The target was the TfoX/Sxy family protein from Paracoccaceae, and the binder was a nanobody, numbered sequentially from its first residue.

Target sequence: MAHDEGVAELLRERLEGERFREQRMFGGLALMVEGHMVAGVLGESALFRPGRDRMEEALALPGVTPMTMGARTMGGFVAASPEALGDDATLDRLLALSLACIRALPPKA

Starting nanobody: EVQLVESGGGVVQPGGSLRLSCVASRITVSTKMMAWYRQTPGNQRDWLATITRTGFTIYADSVKGRFTVSRDNAKNTVYLQMNSLRPEDTALYYCRDEFAGYWGQGTLVTVSS

Structure prediction before any mutation:
């Protein structure tokens, strides 16, 4: 499987009631709110989008690291380990940071 | 049916303070990600502040340091304390259950000299 369905179900449950769309990606799954990715699933890990202004806040959480694609660090994105996802407080903060980021962006179609 | 009822809006002079309340029914606010938004005529609703299930708070830059979100779980109520109010804070203020997408009716805040 390109992504862990248990992690995907966890994220779906946390976003229940929010109007979101799932988008398949190479190697993973993206969860889109108002045309912006709020979270994603890669293997057993999830990714979140605190944005460049809130990276320090996100990276201070245990099990949270900068998101990389090959040699590039993707600015404004973080990866959360299975340990981080198992902690309700950490998951809760990551989702809040992602929503705060996308709420500051113009909606896309 | 879930209901969110905002109150506490009114007319206040610049530099003043107001405390808004959002009383919820048919949901338990302590188990939800709750947020405050505001809307001026002709514009989209702007996000202001969020309080998470575990009590983490986060604010839009425009209100950070002036506004404080909190909740009273015994009263099933979310608050927005607004200090150092400015004319540009004039808007209709809404609370929201972020993930379920429920909105209140709004409470009007007018800041005028």
């Amino acid at each position: 499987m390109a992504h862990d369905e248990g992690v995907a179900e966890l994220l779906r449950e946390r976003l229940e009631g929010e109007r979101f769309r799932e988008q398949r990606m190479f190697g993973g799954l993206a969860l889109m709110v108002e045309g912006h990715m709020v979270a994603g699933v890669l293997g057993e890990s999830a990714l979140f989008r605190p944005g460049r202004d809130r990276m320090e806040e996100a990276l201070a959480l245990p099990g949270v690291t900068p998101m990389t694609m090959g040699a590039r660090t993707m600015g404004g994105f973080v990866a959360a380990s299975p340990e981080a996802l198992g902690d309700d407080a950490t998951l809760d903060r990551l989702l809040a940071l992602s929503l705060a980021c996308i709420r500051a962006l113009p909606p896309k179609a | 049916e879930v209901q969110l009822v905002e109150s506490g809006g009114g007319v206040v002079q610049p530099g003043g303070s107001l405390r808004l309340s959002c009383v919820a029914s048919r949901i338990t606010v302590s188990t939800k990600m709750m947020a405050w938004y505001r809307q001026t005529p002709g514009n989209q609703r702007d996000w202001l502040a969020t309080i998470t299930r575990t009590g983490f708070t986060i604010y839009a830059d425009s209100v950070k340091g002036r506004f404080t979100v909190s909740r009273d779980n015994a009263k099933n109520t979310v608050y927005l304390q607004m200090n150092s109010l400015r004319p540009e804070d004039t808007a209709l203020y809404y609370c929201r259950d972020e993930f379920a997408g429920y909105w209140g009716q709004g409470t009007l805040v007018t800041v005028s000299s």

Everything below, structures and binding outcomes alike, was computed; nothing was measured in an assay.

The first design carried E98D. The predicted verdict on E98D was reduced binding. E98 sits in CDR3, and in the parent, here the starting nanobody, its carboxylate formed a salt bridge with the target's R103. Aspartate keeps the negative charge on a side chain one carbon shorter, which may have made R103 harder to reach from this loop. The model did not place D98 reliably, however, so no new contact could be compared with the old one. The starting nanobody remained the parent.

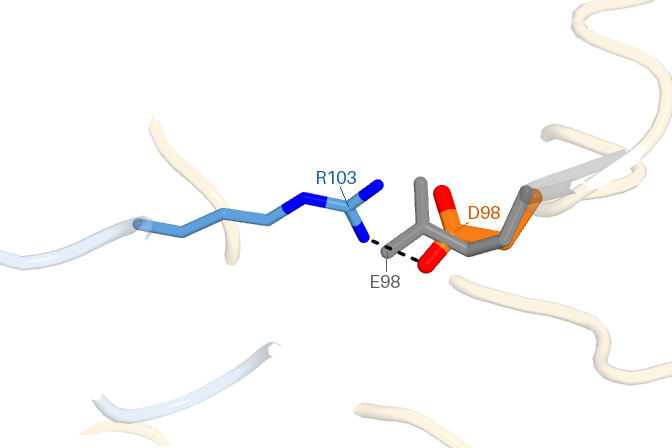
Close-up of E98D with the target's R103; the old side chain is gray, the new one orange and the target's residues blue. In every panel, a dashed line is a polar contact in that particular model; some don't hold up in repeat predictions, and the text doesn't count them.

The second design combined two CDR2 changes, T50L/T52S. The T50L/T52S substitution was predicted to enhance affinity for the target. T50 had made no steady contact, whereas L50 lightly met the target's A96 and A100. T52 had rested against the target's D92, and S52 formed a hydrogen bond to it instead. The neighboring T54 also gained contact with D92, while F99 in CDR3 lost its contact with R14. A nonpolar side chain near alanines and a small hydroxyl near an acid are both sensible pairings, but the two changes were not separated here. Both were carried into the new parent.

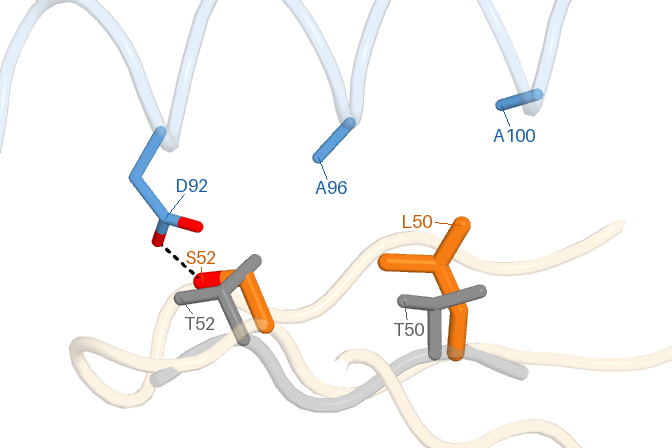
Close-up of T50L/T52S with the target's D92, A96 and A100.

Next came F56V/I58L, again in CDR2. F56V/I58L was predicted to make binding weaker. In the parent, F56 lay against the target's R93, A96 and L97; V56 kept only R93. I58 had covered R54, A96, L97 and A100, and L58 kept all of these but R54. The smaller valine probably filled less of the nonpolar surface, though the pair does not show how much each change contributed. The parent stayed as it was.

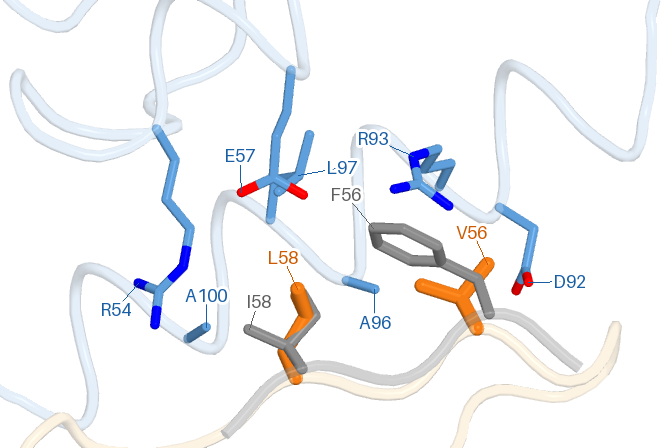
Close-up of F56V/I58L with the target's R54, E57, D92, R93, A96, L97 and A100.

The next design returned to position 52 with S52I. S52I was a large predicted loss for binding. S52 had held a hydrogen bond to the target's D92. Isoleucine has no polar group on its side chain, so it could not replace that bond, and a greasy side chain beside an acid is a likely mismatch. The new residue was not modelled with confidence, so its actual surroundings remain uncertain. S52 was retained in the parent.

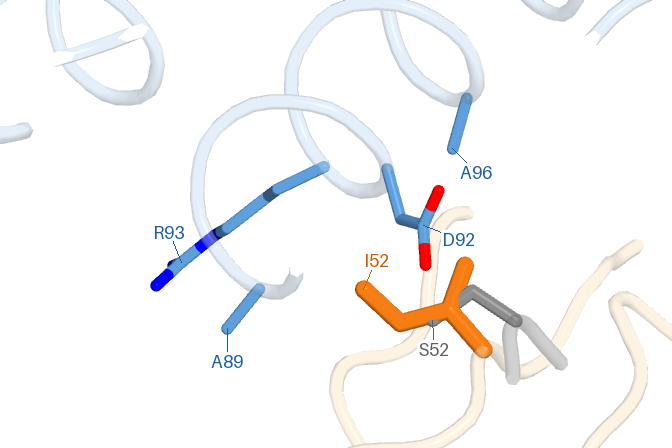
Close-up of S52I with the target's A89, D92, R93 and A96.

Y59I/A100T paired the end of CDR2 with CDR3. Now, when it came to Y59I/A100T, binding to the target was predicted to stay about where it was. Y59 made a hydrogen bond to the target's R54 through its backbone, and I59 made the same one, which is plausible because changing a side chain leaves the backbone group in place. A100 had only grazed the target's E16 and G17; T100 grazed G17 alone. Opposing small effects could still be hidden in the pair. Neither change was adopted.

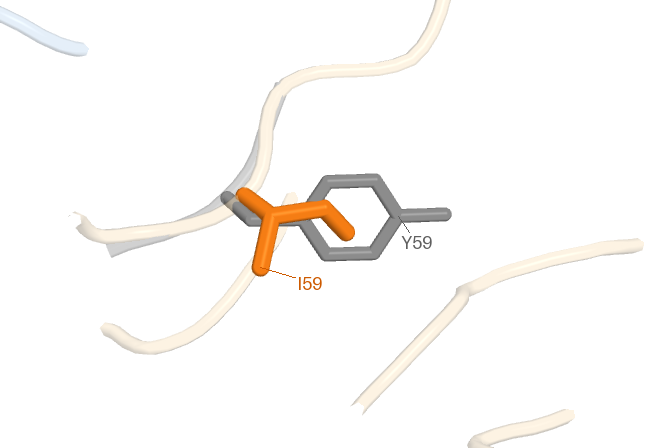
Close-up of Y59I, with no target residue close enough to be drawn.

S52N/F56R altered two CDR2 positions at once. The predicted verdict on S52N/F56R was greatly reduced binding. The parent's S52 bonded to the target's D92, and its F56 covered R93, A96 and L97. Neither replacement was placed reliably. Arginine at 56 would trade an aromatic ring for a positive charge near the target's own R93, a probable source of repulsion, but the share owed to N52 cannot be told apart. The parent kept S52 and F56.

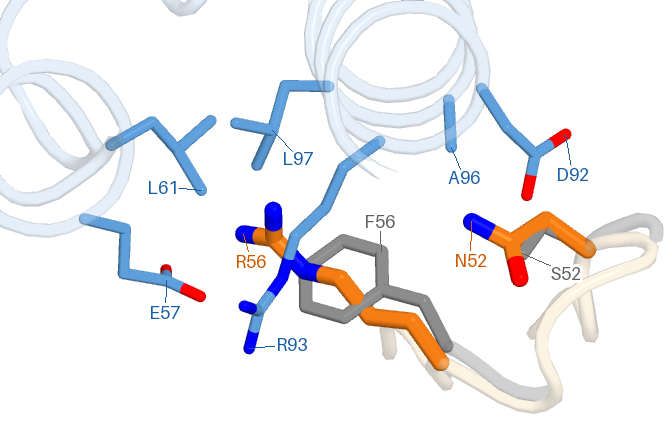
Close-up of F56R/S52N, laid onto the earlier design's pose, with the target's E57, L61, D92, R93, A96 and L97.

The next design made a single CDR2 change, I58V. The I58V substitution was predicted to enhance affinity for the target. Valine is one carbon smaller than isoleucine but equally nonpolar, and V58 met the same four target residues as I58 had: R54, A96, L97 and A100. The contacts therefore show that the patch tolerated the trim, but not why the prediction improved. V58 entered the parent.

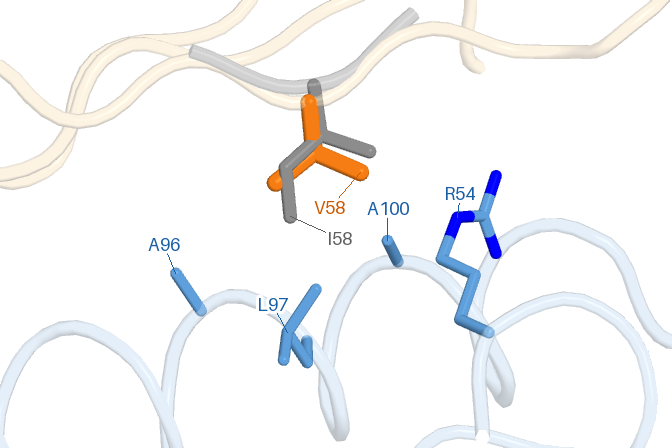
Close-up of I58V with the target's R54, A96, L97 and A100.

Position 52 was then changed again, with S52E. S52E was predicted to make binding much weaker. The hydrogen bond from S52 to the target's D92 gave way to a negative charge close to that same acid, and repulsion between the two is the likely problem. E52 did rest on the target's A96, M33 gained contact with L95, and R53 formed a salt bridge with D92. Against this, T54 lost both its backbone and side-chain hydrogen bonds to D92, and L50 lost contact with A100. S52 stayed in the parent.

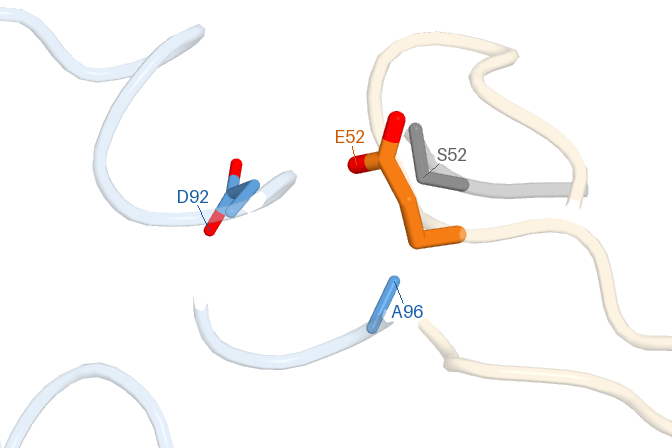
Close-up of S52E with the target's D92 and A96.

The next change, F99I, was in CDR3. F99I was a predicted gain for binding. F99 had lain against the target's L15 and L99 and shared a backbone-to-backbone hydrogen bond with E18. I99 kept the bond and the contact with L15 but lost L99. Nearby, E98 gained a backbone hydrogen bond to R103 and closer contact with it, while Y37 in the framework lost its own hydrogen bond to R103. Isoleucine still offers a nonpolar surface to L15, but with contacts both won and lost, the source of the gain is unclear. I99 joined the parent.

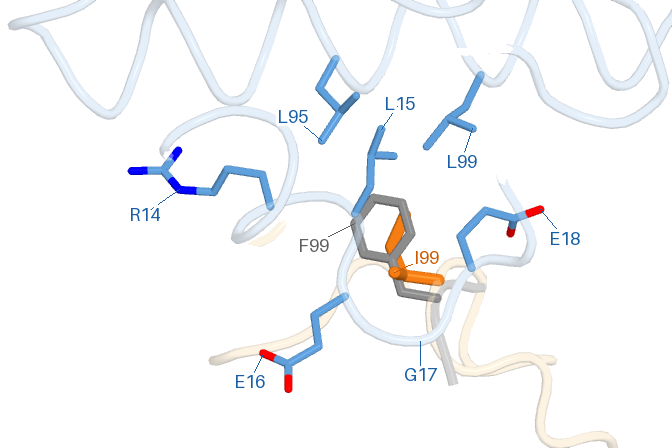
Close-up of F99I with the target's R14, L15, E16, G17, E18, L95 and L99.

R53W/A100S joined a CDR2 change to a CDR3 one. Now, when it came to R53W/A100S, binding to the target was predicted to get much worse. R53 had formed salt bridges with the target's D88 and D92, despite lying close to the like-charged R14. W53 instead lay against R14, D92 and L95. Losing a positive charge that faced two acids is a likely cost. S100 made no steady contact, where A100 had lightly met G17, and R96 gained a salt bridge with E34. The two changes were not tested apart, and neither was kept.

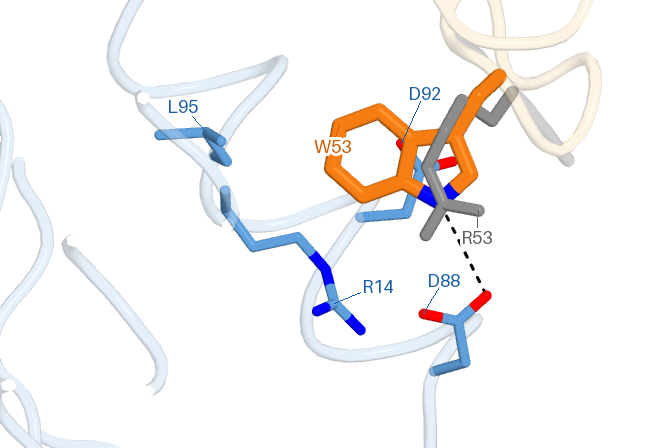
Close-up of R53W with the target's R14, D88, D92 and L95.

The next design placed a larger aromatic residue in CDR2, F56W. The predicted verdict on F56W was reduced binding. F56 had covered the target's R93, A96 and L97. W56 held on to R93 and added both contact and a hydrogen bond with E57, but it lost A96 and L97. R53 also gained a backbone hydrogen bond to D92. The new polar contacts apparently did not make up for the nonpolar ones given up. F56 stayed in the parent.

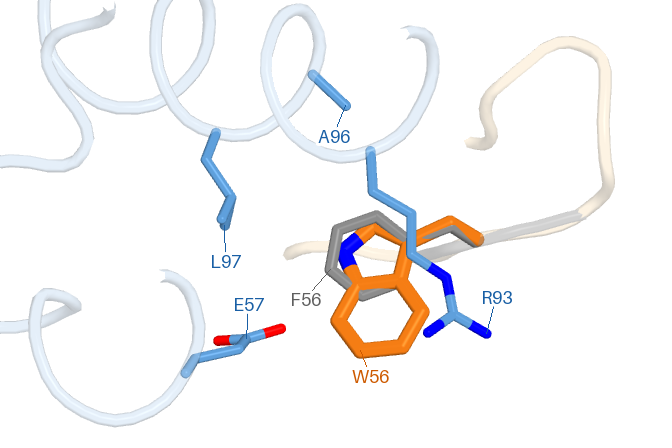
Close-up of F56W with the target's E57, R93, A96 and L97.

L50R revisited one of the CDR2 positions already carried forward. The L50R substitution was predicted to reduce affinity for the target greatly. L50 had rested on the target's A96 and A100. Arginine is long and charged, and two alanines offer its charge no partner, so a poor fit in polarity is the probable reason. R50 had no reliable modelled position, which leaves its real contacts open. The parent kept L50.

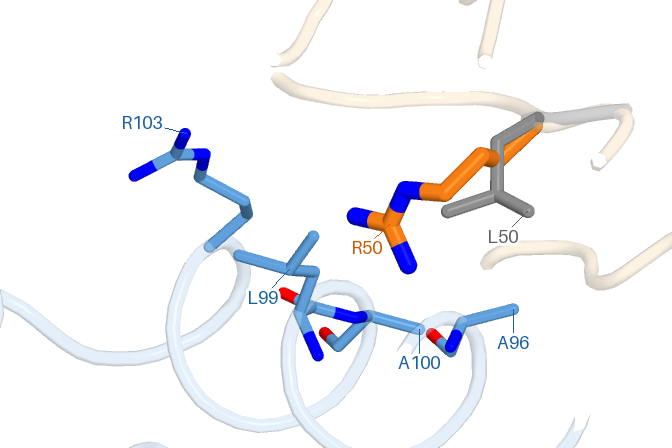
Close-up of L50R, laid onto the earlier design's pose, with the target's A96, L99, A100 and R103.

E98D was then tried again, now in a parent carrying L50, S52, V58 and I99. E98D was predicted to make binding stronger. E98 had met the target's R103 through a salt bridge, a backbone hydrogen bond and side-chain contact. D98 kept the first two and lost the third, while I99 regained contact with L99. The same change had been unfavorable in the starting nanobody, so its effect evidently depended on the surrounding sequence; which earlier change mattered was not isolated. D98 entered the parent.

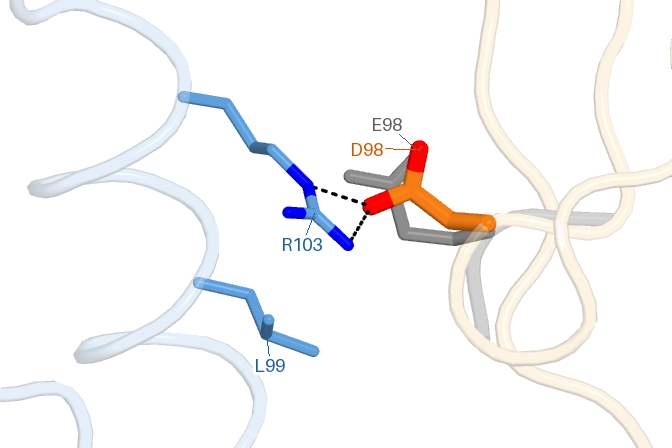
Close-up of E98D with the target's L99 and R103.

The next design changed another CDR3 residue, R96Y. R96Y was a large predicted loss for binding. R96 lay near the target's R103, a pairing of like charges that might seem worth removing. Y96 instead formed a hydrogen bond to R19, but I99 lost its backbone-to-backbone bond with E18 and its contacts with E18 and L99. The disturbance to I99 probably outweighed the new bond. R96 was retained.

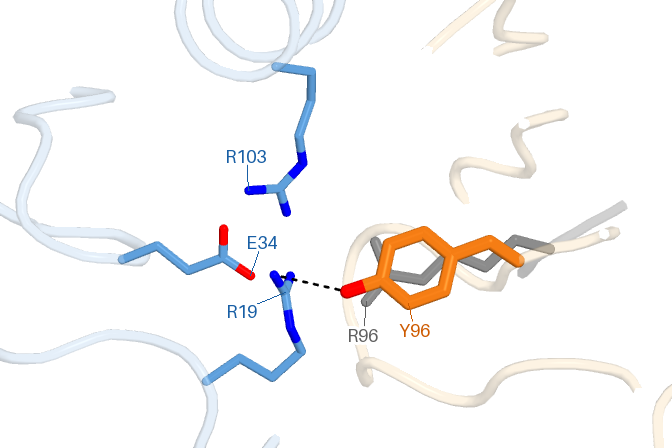
Close-up of R96Y with the target's R19, E34 and R103.

A100R tested a long, charged side chain in CDR3. Now, when it came to A100R, binding to the target was predicted to get worse. A100 had only lightly met the target's E16 and G17. R100 reached the backbone of E16 with a side-chain hydrogen bond, yet this extra contact brought no predicted benefit. The contacts do not show what offset it. The parent kept A100.

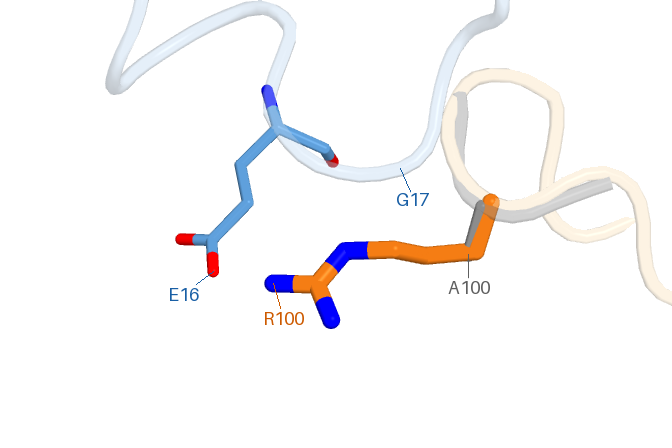
Close-up of A100R with the target's E16 and G17.

The same position was changed once more, with A100V. The predicted verdict on A100V was greatly reduced binding. V100 lightly met E16 but no longer G17. Y37 regained a hydrogen bond to R103, and V58 lost contact with L97. These shifts are too small to explain so large a drop, and size alone is a doubtful reason, since the similarly sized threonine had been tolerated alongside Y59I in an earlier parent. A100 stayed.

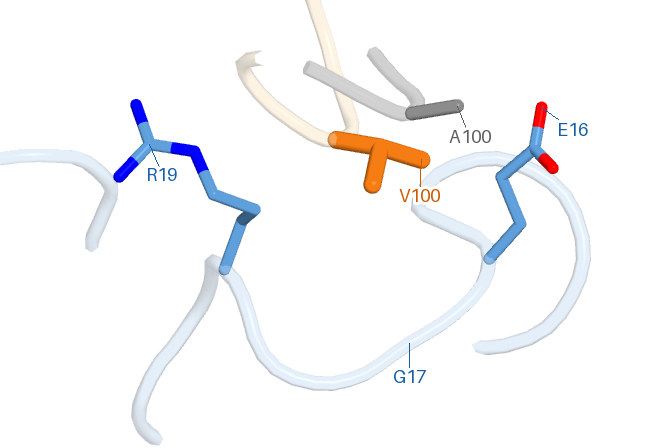
Close-up of A100V with the target's E16, G17 and R19.

Y59R changed the end of CDR2. The Y59R substitution was predicted to be roughly neutral with respect to affinity for the target. R59 kept the backbone hydrogen bond to the target's R54 that Y59 had made, and V58 lost contact with L97. As the bond came from the backbone, the identity of the side chain probably mattered little. The change was not adopted, and Y59 remained.

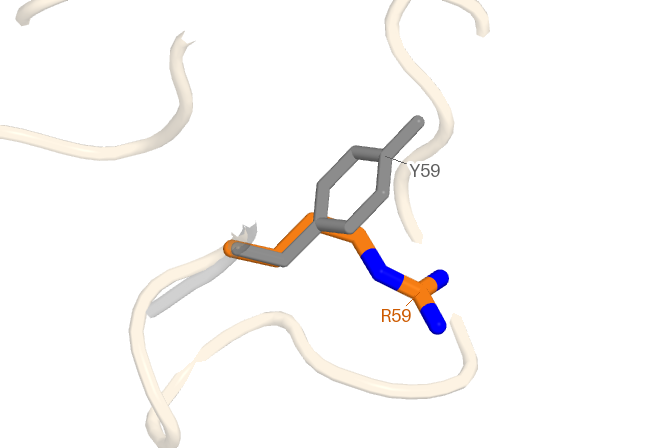
Close-up of Y59R, with no target residue close enough to be drawn.

The best design overall was therefore the parent carrying T50L, T52S, I58V, F99I and E98D, predicted to bind far better than the starting nanobody.

Best design: EVQLVESGGGVVQPGGSLRLSCVASRITVSTKMMAWYRQTPGNQRDWLALISRTGFTVYADSVKGRFTVSRDNAKNTVYLQMNSLRPEDTALYYCRDDIAGYWGQGTLVTVSS

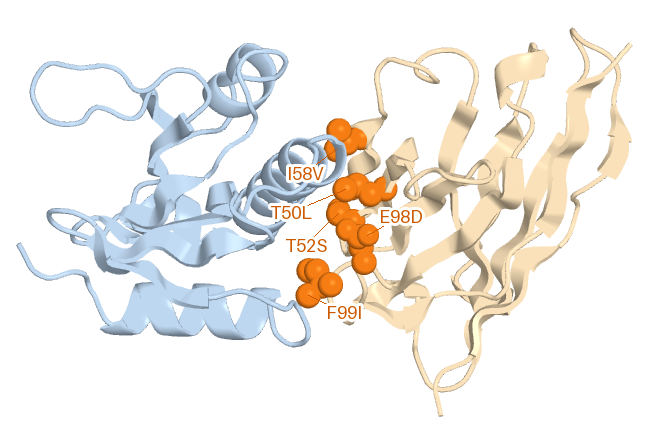
The whole final complex, with the target pale blue, the binder pale orange and the side chains that differ from the start shown as orange spheres.

Taken together, the predictions favored a binder that sets a nonpolar CDR2 surface against the target's A96, L97 and A100, with polar or charged groups at its edges. Position 56 favored phenylalanine: tryptophan lost part of that contact, and valine and arginine also fared poorly, though only in pairs. Position 58 favored valine over isoleucine, while leucine was tested only beside F56V. Position 50 favored leucine and did not tolerate arginine.

Near the target's D92, position 52 favored a small hydroxyl side chain. Isoleucine and glutamate were strongly unfavorable there, and asparagine was seen only beside F56R. Arginine at 53 suited the acids D88 and D92, although its one replacement came with a second change.

In CDR3, an acid at 98 paired with the target's R103, with aspartate preferred only once the other changes were in place. Isoleucine at 99 was favored against L15 and L99, alongside its backbone bond to E18. R96 was best left alone despite its like-charged neighbor, and so was A100, where arginine and valine both lost ground. Position 59 appeared tolerant, because its contact ran through the backbone.

What the predictions advised against was a negative charge facing D92, a positive charge set on the alanine patch, and judging a change by its new contacts alone: several designs gained a hydrogen bond and were still predicted to bind less well.